Mutations in a minibinder against a DUF2283 domain-containing protein

A methionine projecting from a helix marked the middle of the binding site on the target, a DUF2283 domain-containing protein from Chloroflexota. The site also took in the target's N-terminal strand. All structures and outcomes described here were computed, and none was measured in an assay.

Target sequence: MNLKLKRLVRTHSSEQYALFDLTQTDEEDQPLTIGKLDLHYTGEGTYGTLLLWDMDSLQLEAERRRMFVQALLSELVLPMGLPNEFVVEFFAPTLDEYEVFHNLDEGTSNPAEAFERAD

Starting binder, 87 residues: SKFRLVVLGAFVIFRDDNGKKVKKFVASKIFRVELDDDEEIDRKYDYYYPELKKAGEKKVKKLKKKYPNAKFKIEIETLVIPVEIEN

In the starting model, three binder strands lay against the target helix. Binder Val7, Phe11, Phe25 and Leu79 surrounded target Met67, and binder Leu79 and Ile81 rested on target Phe68. Binder Arg32 and Glu77 formed salt bridges with target Glu75 and Arg64, respectively. In the binder's third strand, Pro82, Glu84 and Glu86 made backbone hydrogen bonds with target Leu3, Leu5 and Arg7. This design was the first running best.

(1) The S28E/E84H variant was predicted to be a far weaker binder than the running best. Binder Ser28 had grazed target Gln70, and binder Glu84 had paired with the backbone of target Leu3 and Leu5. The variant could not be placed reliably on the target, so the loss could not be traced to either mutation.

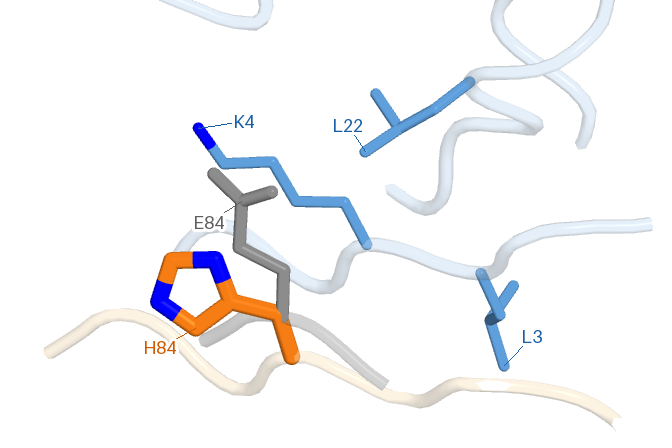
Binder mutation E84H with target Leu3, Lys4 and Leu22; close-ups show the old side chain in gray, the new one in orange and target residues in blue. Here and below, any dashes link polar atoms that lie close in one sampled model; some don't hold up in repeat predictions, and the text doesn't count them.

(2) The F3Y/L5P/E84D variant was modelled to associate less readily than the running best. Binder Tyr3 only brushed target Glu75, against which the phenylalanine had packed. Binder Pro5 still met target Ala71 and Glu75, and binder Asp84 kept the strand pairing. Proline lacks an amide hydrogen and may have disturbed the binder's first strand, but its effect was not isolated.

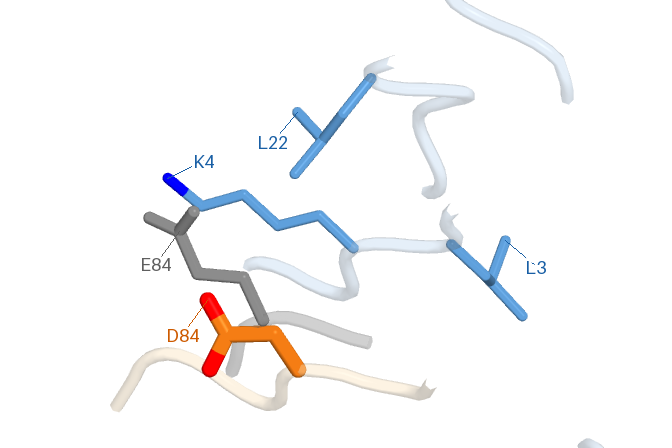
Binder mutation E84D with target Leu3, Lys4 and Leu22.

(3) Once S1D/F25L/D36N was introduced, predicted binding became tighter. Binder positions 1 and 36 had no stable target contact before or after. In the second strand, binder Leu25 kept the phenylalanine's packing on target Arg66 and Met67 but gave up Gln70. Hydrogen bonds appeared from the binder Thr78 backbone to target Arg64 and from binder Asn87 to target Arg7. The smaller side chain may have let the sheet settle better, although no single mutation could be credited. All three were carried forward.

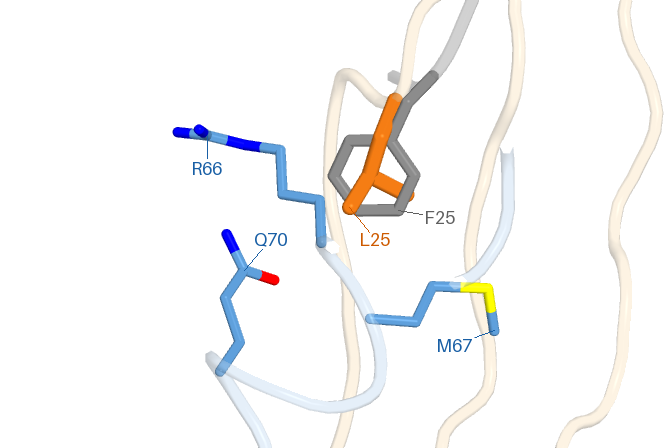
Binder mutation F25L with target Arg66, Met67 and Gln70.

(4) The L25N/L79P/E86V variant was computed to be a much weaker binder than the running best. Binder Leu25 and Leu79 had flanked target Met67, while binder Glu86 had formed a salt bridge with target Lys4. No reliable complex emerged. Lost hydrophobic packing, a proline within a strand and the missing charge were all plausible causes.

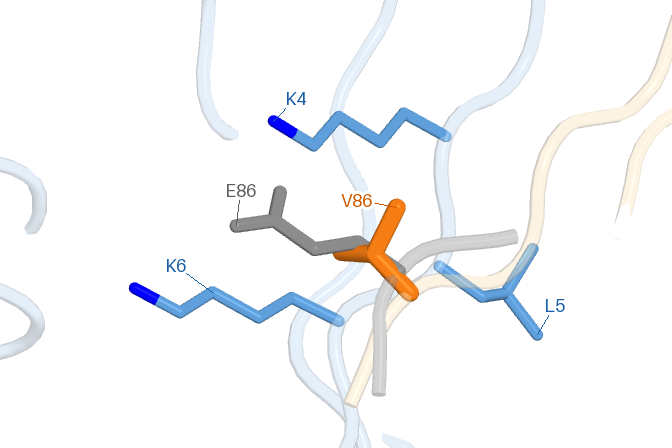
Binder mutation E86V with target Lys4, Leu5 and Lys6.

(5) The V7A variant was predicted to associate more readily than the running best. Binder Val7, in the first strand, had touched target Met67 and Ala71, whereas alanine touched only Met67. Binder Lys23 gained packing on target Glu61, and the binder Leu25 backbone gained a hydrogen bond to target Glu63. Trimming this side chain probably let the neighbouring strand approach the helix. V7A was carried forward.

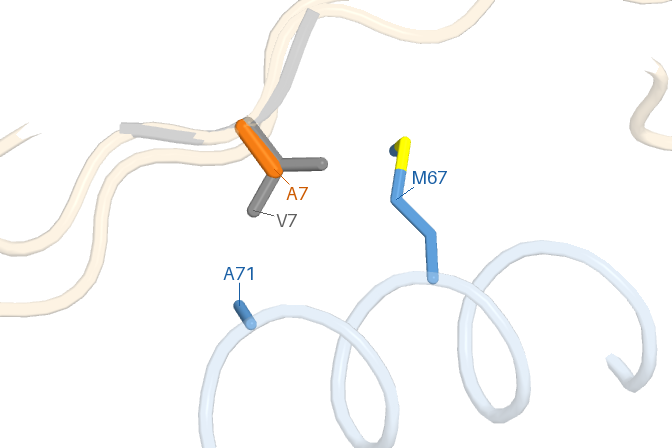
Binder mutation V7A with target Met67 and Ala71.

(6) With L79A introduced, modelled binding became far weaker. Binder Leu79 had packed against target Met67 and Phe68, but alanine only skimmed target Arg64 and Met67. Packing also lapsed between binder Leu25 and target Arg66, and between binder Ile85 and target Leu5. This single mutation suggested that the hydrophobic face of the helix needed a sizeable nonpolar partner in the third strand.

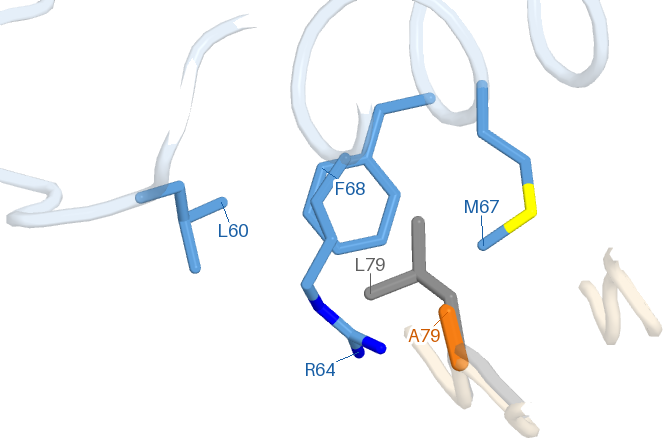
Binder mutation L79A with target Leu60, Arg64, Met67 and Phe68.

(7) The I30E variant was about equal to the running best in predicted binding. Binder Ile30, in the second strand, had lain against target Gln70, Ala71 and Ser74, while glutamate lay against Ala71, Ser74 and Glu75. Binder Arg32 gained a hydrogen bond to the backbone of target Glu75, and binder Phe3 lost its packing on that residue. This partly polar patch apparently accepted either side chain. The mutation was not kept.

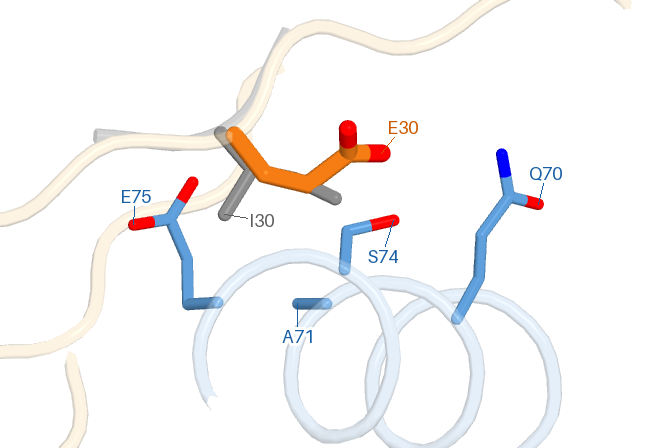
Binder mutation I30E with target Gln70, Ala71, Ser74 and Glu75.

(8) The K24H variant was expected to associate about as readily as the running best. At binder position 24, lysine and histidine both made only glancing contact with target Glu63, which probably left little to gain or lose. Lysine was retained.

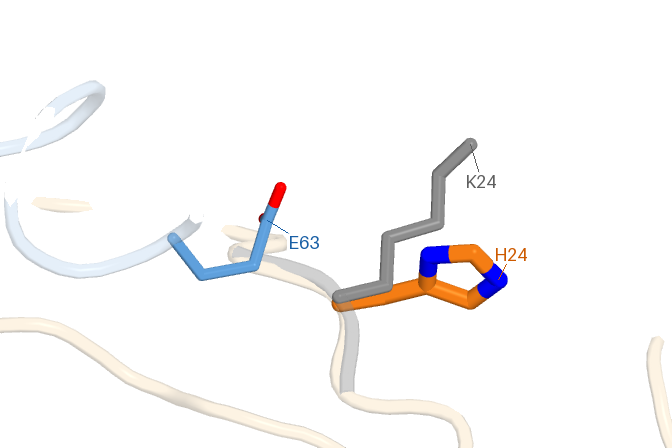
Binder mutation K24H with target Glu63.

(9) Once A7G/I30E was introduced, computed binding became far weaker. Binder Ala7 had touched target Met67, and binder Ile30 had sat farther along the helix, but the variant gave no dependable structure for comparison. Since I30E alone had been tolerated, the result pointed to the glycine, by itself or in combination. It removed the last side-chain carbon facing target Met67 and may have loosened the strand.

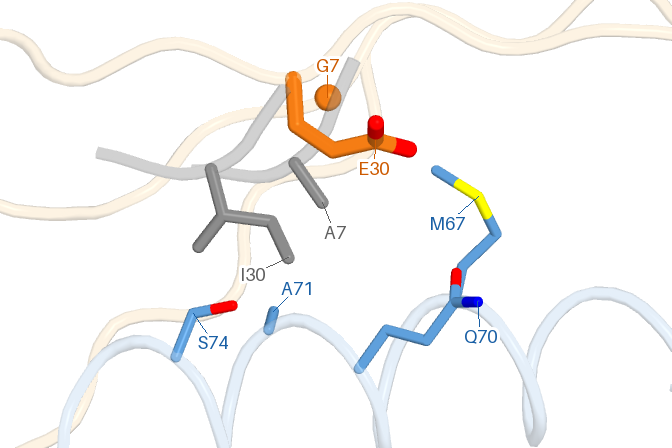
Binder mutations A7G/I30E with target Met67, Gln70, Ala71 and Ser74.

(10) The F3K/F11H/R32N variant was predicted to be a much weaker binder than the running best. The salt bridge to target Glu75 passed from binder Arg32 to Lys3, with binder Asn32 supplying a hydrogen bond instead. Binder His11 still met target Glu63 but lost the phenylalanine's contact with target Met67. Because the salt bridge was replaced, uncovering the methionine seemed the likelier cause, though the mutations were not separated.

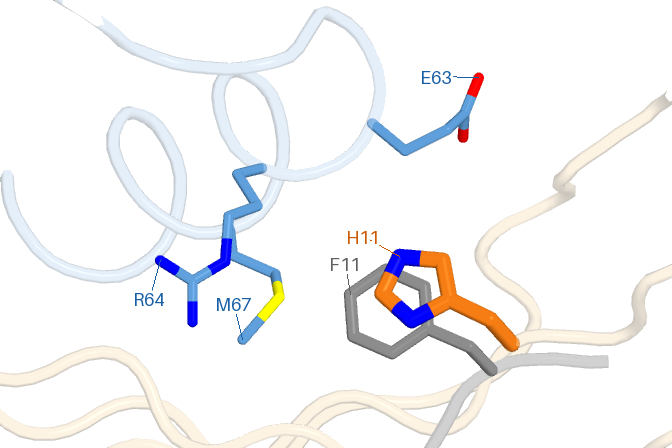
Binder mutation F11H with target Glu63, Arg64 and Met67.

(11) The I81M variant was modelled to associate less readily than the running best. Both side chains packed on target Met1 and Phe68, so the local contacts did not explain the decline. Elsewhere, binder Leu25, Ser28 and Ile85 lost contacts with target Arg66, Gln70 and Leu5, respectively. The β-branched isoleucine may have held the third strand more firmly than the flexible methionine.

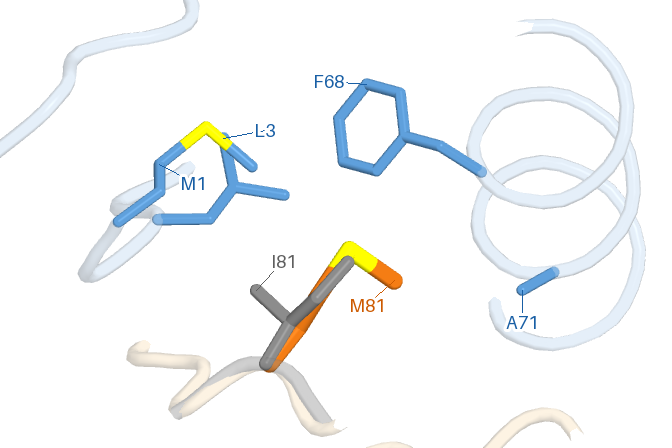
Binder mutation I81M with target Met1, Leu3, Phe68 and Ala71.

(12) With K24N/L79E/E86M introduced, predicted binding became far weaker. Binder position 24 remained peripheral. Binder Glu79 touched target Met67 but no longer Phe68. Binder Met86 kept the backbone pairing, yet lost the salt bridge to target Lys4 and the packing on target Lys6. Adding a charge to a hydrophobic patch and removing one beside two lysines could both have contributed.

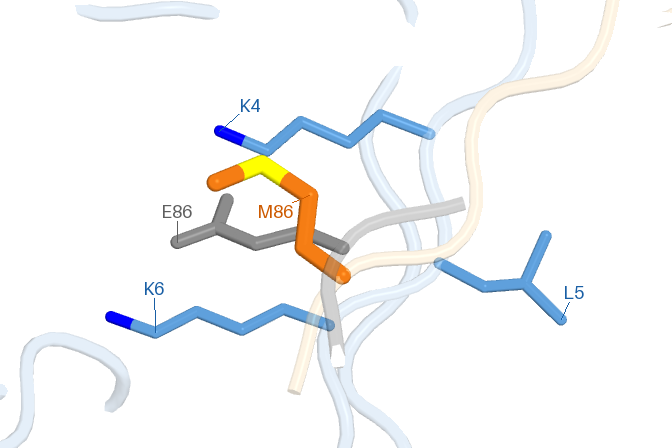
Binder mutation E86M with target Lys4, Leu5 and Lys6.

(13) The A7W variant was computed to be a weaker binder than the running best. Binder Trp7 lay against target Arg64 instead of Met67, and the whole binder shifted. Binder Leu5 moved from target Glu75 onto Phe68 and Leu72, while binder Phe11 left target Glu63 and Met67. The indole was probably too large for the space that alanine had occupied.

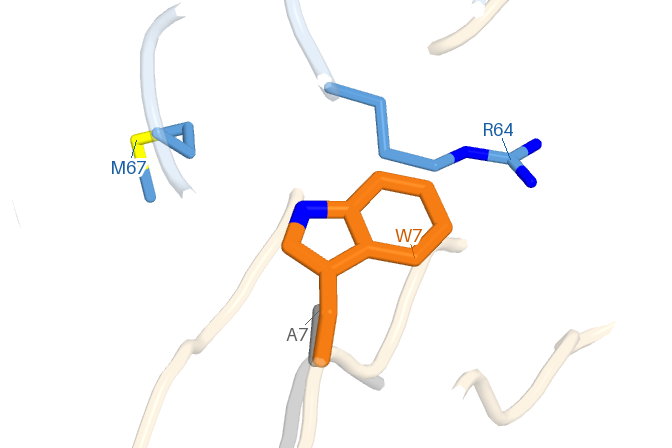
Binder mutation A7W with target Arg64 and Met67, the old binder superimposed on the new pose.

(14) The G9M/F11N variant was predicted to associate far less readily than the running best. Binder Gly9 had scarcely reached target Met67, whereas methionine packed on both target Arg64 and Met67. However, binder Asn11 made no lasting contact, and binder Ala7 lost target Met67. Binder Lys23 also gave up its salt bridge with target Glu61 and approached the like-charged target Arg64. Added bulk, the missing aromatic ring or both may have unseated the sheet.

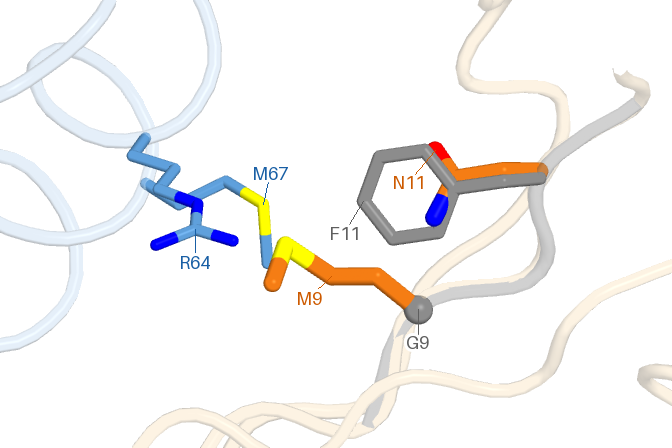
Binder mutations G9M/F11N with target Arg64 and Met67, the old binder superimposed on the new pose.

(15) Once V80I/P82R was introduced, modelled binding became tighter. Binder Ile80 lightly touched target Met1, where valine had made no stable contact. Binder Arg82 kept the proline's packing on target Asn2 and its backbone bond with target Leu3. It added a backbone bond with target Met1 and a hydrogen bond to target Asn2. Packing on target Leu3 passed from binder Val83 to Ile81. Replacing proline supplied an amide hydrogen, which plausibly extended the strand pairing, although neither mutation was tested alone. Both were carried forward.

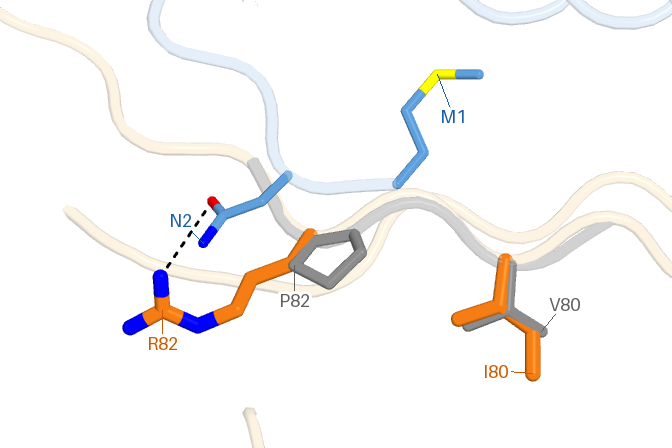
Binder mutations V80I/P82R with target Met1 and Asn2.

(16) The L25I variant was essentially no different from the running best in predicted binding. Binder Ile25 preserved the packing on target Arg66 and Met67 and the backbone hydrogen bond to target Glu63. The two aliphatic isomers appeared interchangeable here, and leucine was retained.

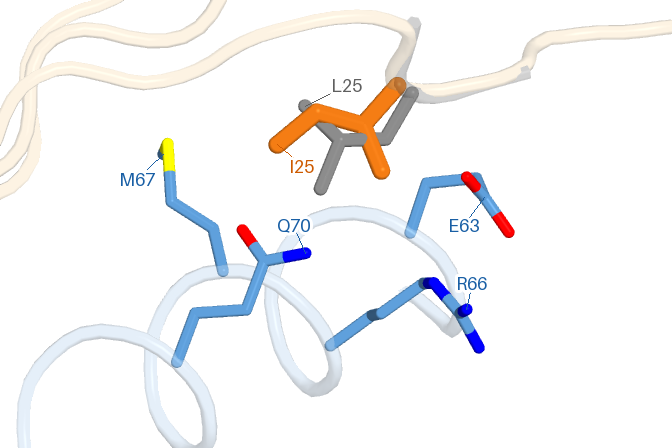
Binder mutation L25I with target Glu63, Arg66, Met67 and Gln70.

The best design overall was variant 15, which carried S1D/V7A/F25L/D36N/V80I/P82R. It was predicted to bind far better than the starting design, and its interface was modelled with confidence.

Final binder: DKFRLVALGAFVIFRDDNGKKVKKLVASKIFRVELNDDEEIDRKYDYYYPELKKAGEKKVKKLKKKYPNAKFKIEIETLIIRVEIEN

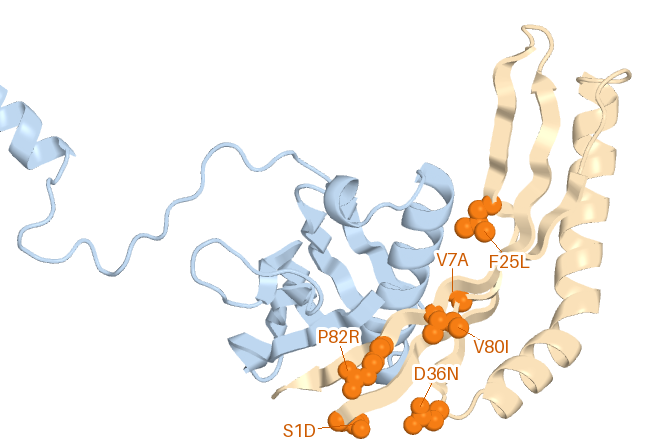
The whole final complex, with the target in pale blue, the binder in pale orange and side chains that differ from the start as orange spheres.

At the target helix, the predictions favored a close-fitting nonpolar surface around Met67 and Phe68. On the binder, this meant leucine at position 79, isoleucine rather than methionine at 81, and leucine or isoleucine at 25. Position 7 did best with alanine, ahead of valine and tryptophan. Keeping binder Phe11 and Gly9 was also favored, though only on the evidence of combined mutations. Binder positions 24 and 30 each tolerated a change of chemistry.

At the target's N-terminal strand, the predictions favored backbone pairing through binder positions 82, 84 and 86, probably helped by a residue other than proline at 82. Around these contacts, the best model paired binder Lys23, Arg32, Glu77 and Glu86 with the opposite charges of target Glu61, Glu75, Arg64 and Lys4, although no salt bridge was tested alone. The clearest changes to avoid were shortening binder Leu79 and crowding position 7. Less directly, the predictions also disfavored glycine at 7, new prolines in the strands, and polar replacements for the binder's hydrophobic residues around target Met67.